Substitutions in a minibinder against bacterial methionine–tRNA ligase

The target was a bacterial methionine–tRNA ligase.

Target sequence: MSHHSNIIDFNDFTKVRMHAGTIITAIMNHKARKPAYVLEIDFGDLGIKTSSAQITEHYSPDDLIGCQIIAVMNFMPKNIAGITSEVLVLACVSKENGTILLHPSKQVPNGSPVL

Starting binder sequence: MSIYEELLKKLEKVLKEPNEENRRKFRAITAEVAMGLKGKKLKLSKKEVKALRKANEKFLKNAEKTEKDPKKKEAAVSMAKSSIKYLEKILKQ

Co-folded model of the target and the binder:
């Protein structure tokens, strides 16, 4: 029965499609109530995708251009303050440090999967 | 042909045919160069970094002059300014 409700199977993990991409554009979304960037992210053969990300506290646009990030790519696209957000950029969130991006520790090809 | 030379060729294409496709390709190669410089996999001379800064200045002025859509203009101009700022940090190192 369901006595393992907080434990997932490996098949559950594989349902979440995560890939590395490189930020090519970061601009402030002036329509957003909370500060957010509109990002263009190059995922190689998987295409260029747009994301809305609340990462303005610690990152300037010049910090972001050329940075690799990890994103979930298989959510339904969502309209956020006039922007179609196609992917969810992953970050660690803490009270002490706010929202901090995940990066591959070494450069990888754009579109590389997280397994 | 080096990624630096590829960037300069993509600039020439934007200047000749200033459309969103060409601007997006310039932004993508610019981000690839920035990634290589940040990861120290790409080594450019001080002269080459100055040339890249000048390329982004030309891209910025072209976008201000030729892009009529306010959102597309803002994206192009903001990206170019951010790239120039990053390249200036490298020149001060």
């Amino acid at each position: 029965m369901s006595h393992h409700s907080n434990i997932i199977d490996f098949n559950d993990f594989t349902k979440v499609r995560m890939h590395a991409g490189t930020i090519i554009t970061a601009i402030m979304n002036h329509k957003a109530r909370k500060p957010a960037y509109v990002l263009e992210i190059d995922f190689g053969d998987l295409g260029i995708k747009t994301s809305s990300a609340q990462i303005t506290e610690h990152y300037s646009p010049d910090d972001l251009i050329g940075c690799q990030i990890i994103a979930v790519m298989n959510f339904m696209p969502k309209n956020i303050a006039g922007i179609t957000s196609e992917v969810l950029v992953l970050a660690c969130v803490s009270k002490e440090n706010g929202t901090i991006l995940l990066h591959p520790s070494k450069q990888v090809p754009n579109g590389s999967p997280v397994l | 042909m080096s990624i630096y030379e590829e960037l300069l060729k993509k600039l020439e294409k934007v200047l000749k045919e200033p459309n969103e496709e060409n601007r997006r390709k310039f932004r993508a190669i610019t981000a690839e160069v920035a990634m290589g410089l940040k990861g120290k996999k790409l080594k450019l001379s001080k002269k080459e970094v100055k040339a890249l800064r000048k390329a982004n200045e030309k891209f910025l002025k072209n976008a201000e002059k030729t892009e009529k859509d306010p959102k597309k203009k803002e994206a192009a101009v903001s990206m170019a300014k951010s790239s120039i700022k990053y390249l200036e940090k490298i020149l001060k190192q």

All structures and effects described here were predicted by computation and assessed at the interface, not measured.

The first mutant, p.Ala28Val in binder helix 2, greatly increased predicted affinity. Alanine had only grazed target Ile24, whereas valine also reached lightly to Asp42 and Ile48. The branched side chain probably filled spare room, outweighing a new approach of binder Glu32 to the like-charged target Asp42. This mutant became the template, the best design so far and the basis for further substitutions.

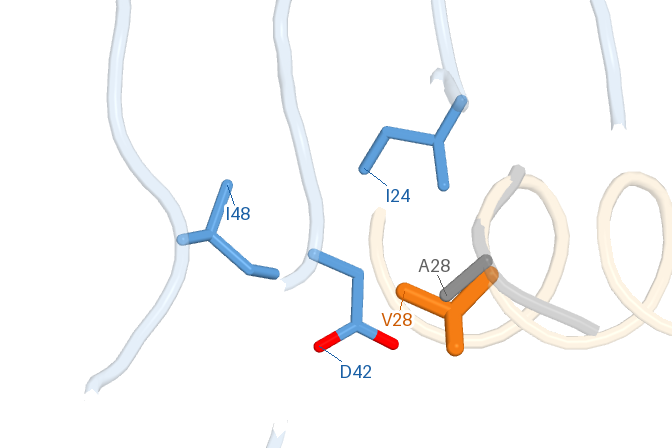
p.Ala28Val, with the old side chain gray, the new one orange, and target Ile24, Asp42 and Ile48 blue. Dashes in these pictures mark polar contacts in a single prediction; the text goes by what most predictions agree on, which may be fewer bonds.

Predicted affinity was essentially unchanged by p.Ala31Ser, also in helix 2. Both side chains rested against target Ile24, so the added hydroxyl seemed tolerated without offering anything. The template kept alanine.

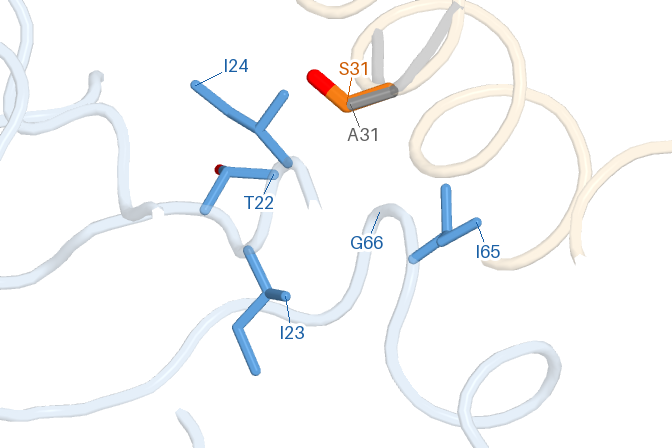
p.Ala31Ser with target Thr22, Ile23, Ile24, Ile65 and Gly66.

In helix 4, p.Met79His was computed to be favorable. Methionine had made only glancing contact with target Ile24 and Ile65. Histidine packed against both and hydrogen-bonded to Thr25 and the Ile24 backbone, suggesting that a polar ring suited this partly hydrophobic patch. His79 entered the template.

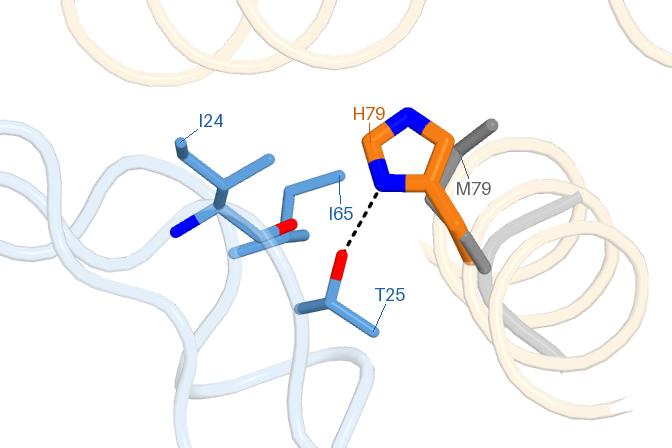
p.Met79His with target Ile24, Thr25 and Ile65.

A turn further along, p.Ser82Phe sharply decreased predicted affinity and was dropped. Phenylalanine lay against target Pro61 and Asp62 as serine had, but binder His79 lost its packing with target Ile65. The bulky ring may have displaced the helix, at a cost that new hydrogen bonds elsewhere did not repay.

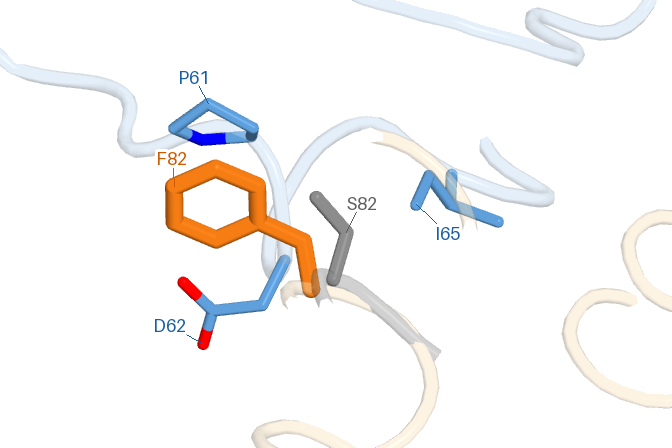
p.Ser82Phe with target Pro61, Asp62 and Ile65.

At the same position, p.Ser82Lys was computed to be highly unfavorable. The binder could not be placed reliably on the target, leaving no new contacts to interpret. Lysine was perhaps too long for serine's place beside target Pro61 and Asp62, and serine stayed.

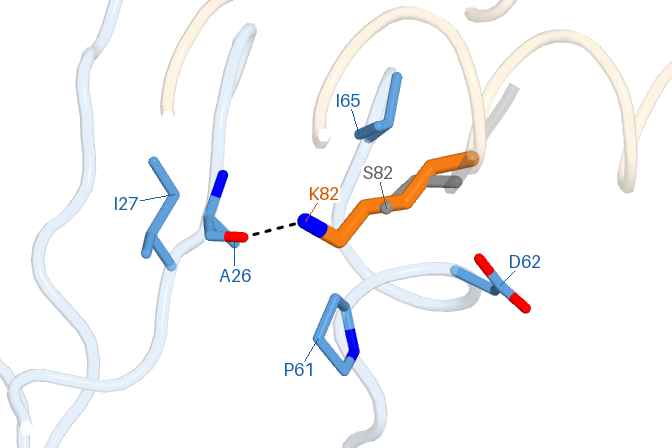
p.Ser82Lys with target Ala26, Ile27, Pro61, Asp62 and Ile65.

The double mutant p.Met35Gly/p.His79Phe lowered predicted affinity and was set aside. In helix 2, Met35 had covered target Thr22, Gly66, Gln68 and Gln107, while glycine merely brushed Gly66 and Gln107. Binder Phe79 preserved the packing against target Ile24 and Ile65 but lacked histidine's hydrogen bonds. Either loss, or both, could have been responsible.

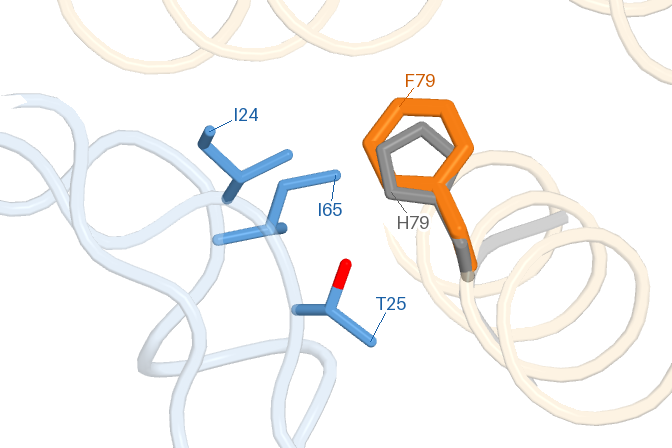
p.His79Phe with target Ile24, Thr25 and Ile65.

With p.Ser78Trp/p.Ser82Met, predicted affinity fell steeply. In the template, Ser78 had sat against target Ile27 and Ser82 against Pro61 and Asp62, but the mutant gave no dependable binding arrangement. Crowding along helix 4 was a plausible cause, although neither substitution could be singled out. Both serines were retained.

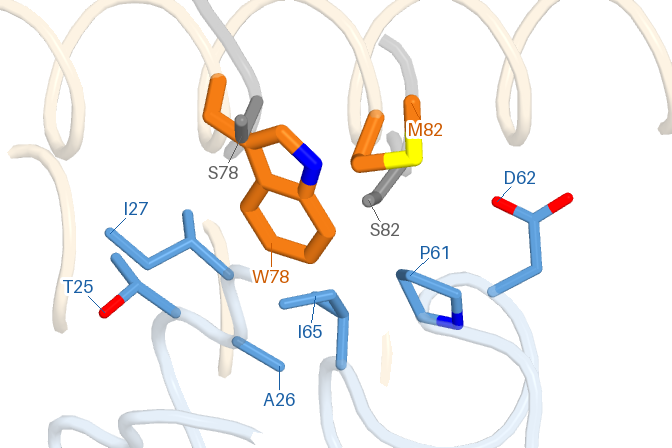
p.Ser78Trp/p.Ser82Met with target Thr25, Ala26, Ile27, Pro61, Asp62 and Ile65.

In helix 2, p.Ala34Asn was computed to be strongly unfavorable and was not kept. Asparagine still met target Ile65, as alanine had, but binder His79 no longer packed against target Ile24. A larger, polar group probably fitted poorly beside the hydrophobic isoleucine.

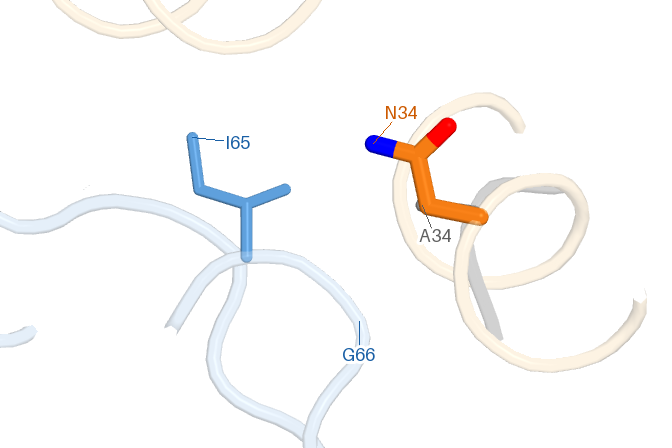
p.Ala34Asn with target Ile65 and Gly66.

Predicted affinity increased with p.Gly36Arg in the same helix. Like glycine, arginine only skimmed target Gln107. Binder Met35 exchanged packing against Gln107 for a backbone hydrogen bond to it, and binder His79 gained packing with target Thr25. Meanwhile, binder Lys41 lost its packing with Gln107, and Lys38 its bond to the target Asp62 backbone. These mixed changes did not clearly explain the gain. Arg36 joined the template.

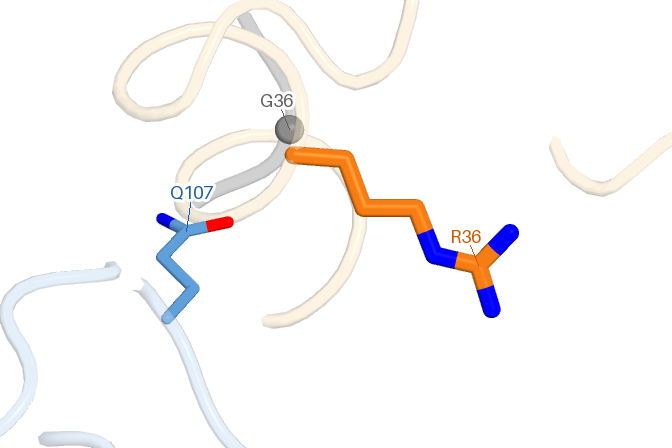
p.Gly36Arg with target Gln107.

The mutant p.Ala34Gly showed a large decrease in predicted affinity. Without the methyl group, the packing against target Ile65 disappeared, leaving a faint contact with Gly66. Binder His79 also lost its packing with target Ile24 and Thr25 and its hydrogen bond to Thr25. Taken with the asparagine result, this suggested a close fit for alanine, which was retained.

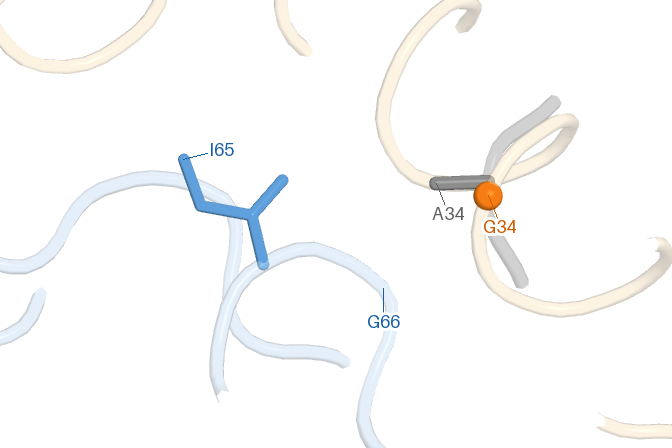
p.Ala34Gly with target Ile65 and Gly66.

In helix 4, p.Tyr86Val was computed to be unfavorable. Tyrosine had lightly touched target Asp62 and Ile65, whereas valine pressed against Asp62 alone. Several contacts formed elsewhere, but binder His79 lost its hold on target Thr25, so tyrosine may have helped position the helix. It remained in the template.

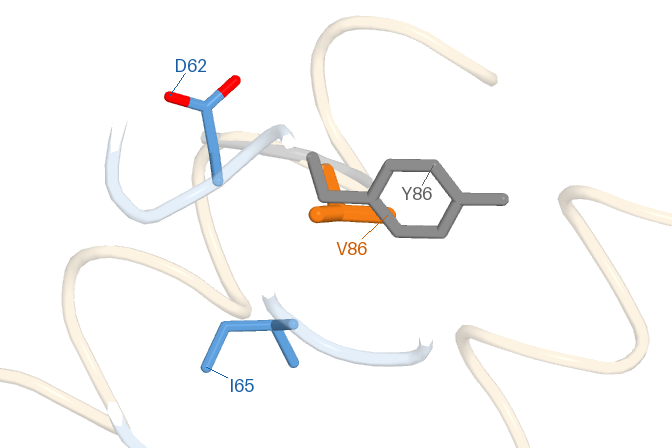
p.Tyr86Val with target Asp62 and Ile65.

The charge reversal p.Arg27Glu in helix 2 decreased predicted affinity and was discarded. A salt bridge to target Glu40 gave way to neighboring negative charges, which presumably repelled each other. Binder His79 also lost its packing with target Ile24 and its hydrogen bond to Thr25.

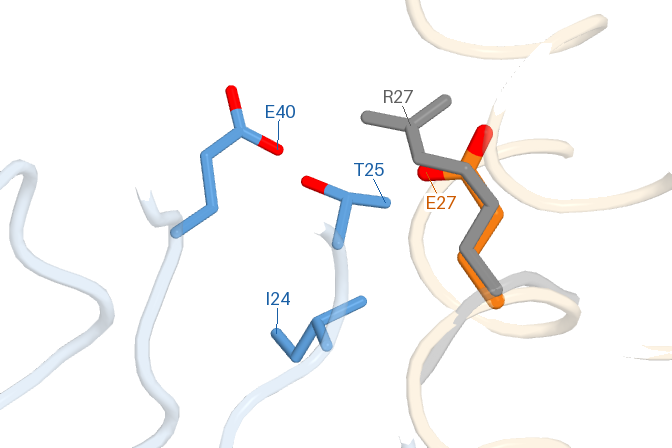
p.Arg27Glu with target Ile24, Thr25 and Glu40.

The helix 4 pair p.Ala75Ile/p.Lys89Arg raised predicted affinity. Isoleucine settled against target Ile27, where alanine had scarcely reached Thr25 and Ile27. Arginine kept lysine's salt bridges to target Asp62 and Asp63 and added a hydrogen bond to the Asp62 backbone. Closer hydrophobic packing and the extra bond could each have helped, and both substitutions were carried forward.

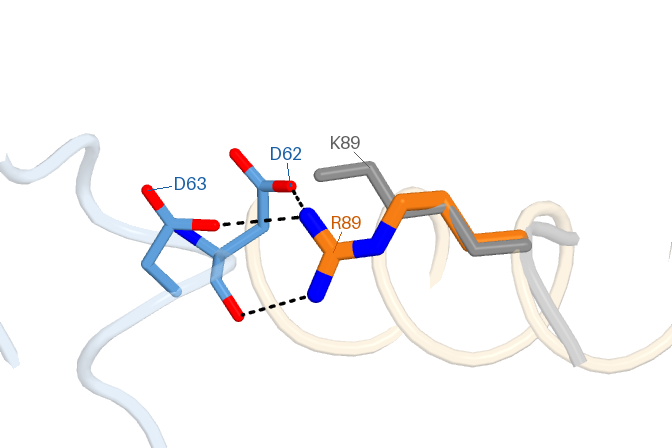
p.Lys89Arg with target Asp62 and Asp63.

On this updated template, p.Ser82Lys greatly reduced predicted affinity and was rejected. Lysine kept serine's contacts with target Pro61 and Asp62 and also reached Ile65, while binder Arg24 gained a salt bridge to target Glu40. However, binder His79 lost its hydrogen bond to target Thr25, consistent with bulk at position 82 disturbing the neighboring fit.

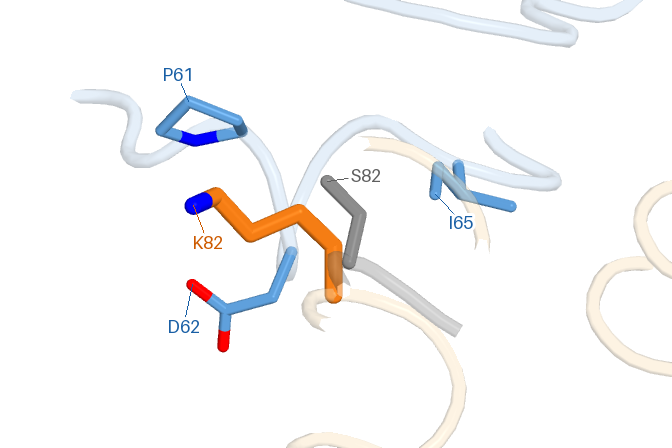
p.Ser82Lys with target Pro61, Asp62 and Ile65.

The helix 2 pair p.Arg27Phe/p.Lys38Tyr was computed to be very unfavorable and was not adopted. Arg27 had formed a salt bridge with target Glu40, and Lys38 had hydrogen-bonded to the backbone of target Asp63 and Ile65. The mutant complex was too uncertain to interpret, but removing positive charges facing an acidic surface was a likely cause.

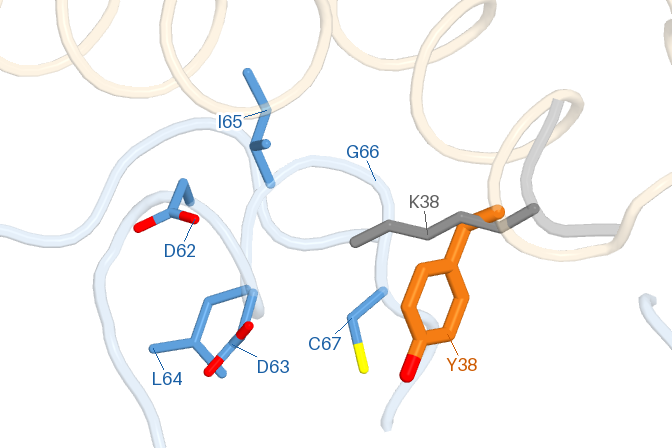
p.Lys38Tyr, laid onto the template's pose, with target residues Asp62 through Cys67.

Predicted affinity dropped far below the template's with p.Ser82Lys/p.Lys85Arg, and neither substitution was kept. Both original residues had leaned on target Asp62, and no trustworthy placement emerged for the mutant. Lys82 had been damaging alone and could have accounted for the result, leaving the effect of Arg85 unknown.

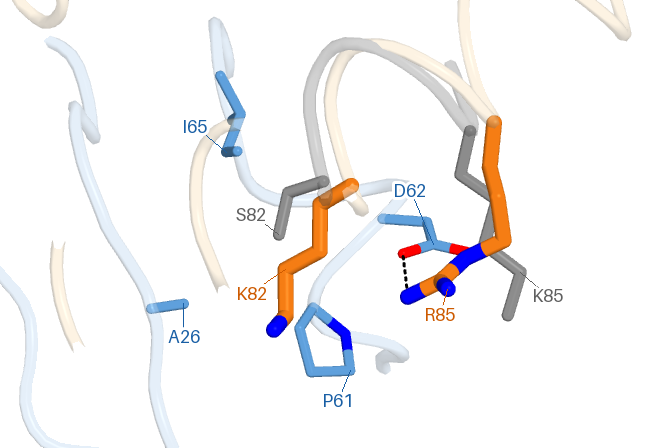
p.Ser82Lys/p.Lys85Arg with target Ala26, Pro61, Asp62 and Ile65.

The substitution p.Ile75His was computed to be about neutral. Histidine maintained the contact with target Ile27, added packing against Thr25 and Glu40, and hydrogen-bonded to Glu40. The cost of removing water from polar groups may have offset these additions. Isoleucine stayed.

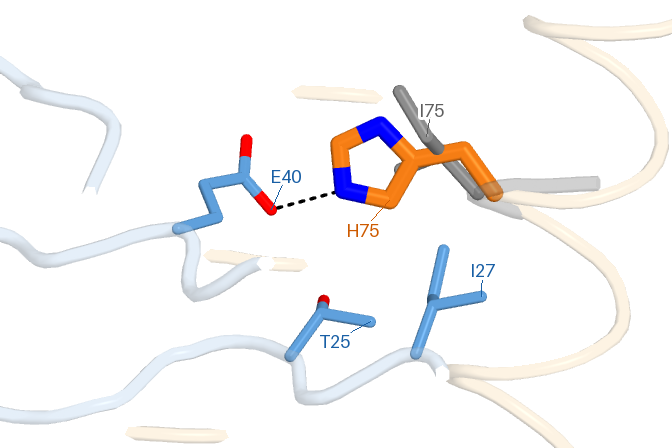
p.Ile75His with target Thr25, Ile27 and Glu40.

The best design overall was p.Ala28Val/p.Gly36Arg/p.Ala75Ile/p.Met79His/p.Lys89Arg. It had a confidently modelled interface and much higher predicted affinity than the starting binder.

Final binder sequence: MSIYEELLKKLEKVLKEPNEENRRKFRVITAEVAMRLKGKKLKLSKKEVKALRKANEKFLKNAEKTEKDPKKKEIAVSHAKSSIKYLERILKQ

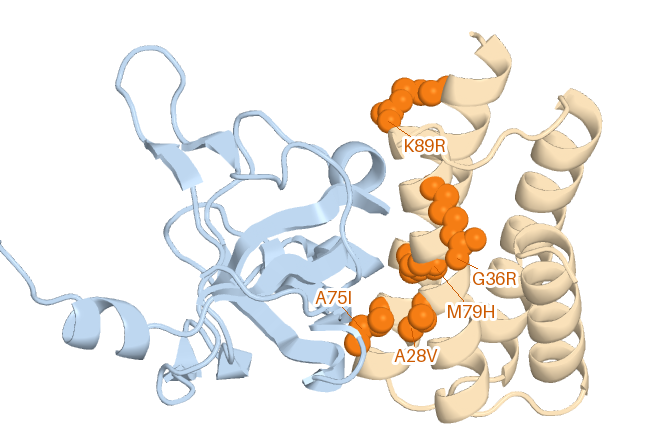
The final complex, with the target pale blue, the binder pale orange, and side chains that differ from the start as orange spheres.

Overall, the predictions favored a binder whose helices 2 and 4 fitted closely over target Ile24, Ile27, Ile48 and Ile65. The clearest preferences on the binder were a compact hydrophobic valine at 28, alanine at 34, a small serine at 82, and histidine at 79, where it could both pack and hydrogen-bond. Arginine was preferred to glycine at 36 and tyrosine to valine at 86, for less evident reasons. Position 31 accepted alanine or serine, and 75 accepted isoleucine or histidine.

Around this core, the predictions favored positive charge, with binder Arg27 facing target Glu40 and binder Lys38 and Arg89 near target Asp62 and Asp63. Support for Lys38, Arg89 and the broadly packed Met35 came only from their contacts and from double mutants. The changes to avoid, by these predictions, were a large side chain at 82, glycine or a larger polar residue at 34, and a negative charge at 27.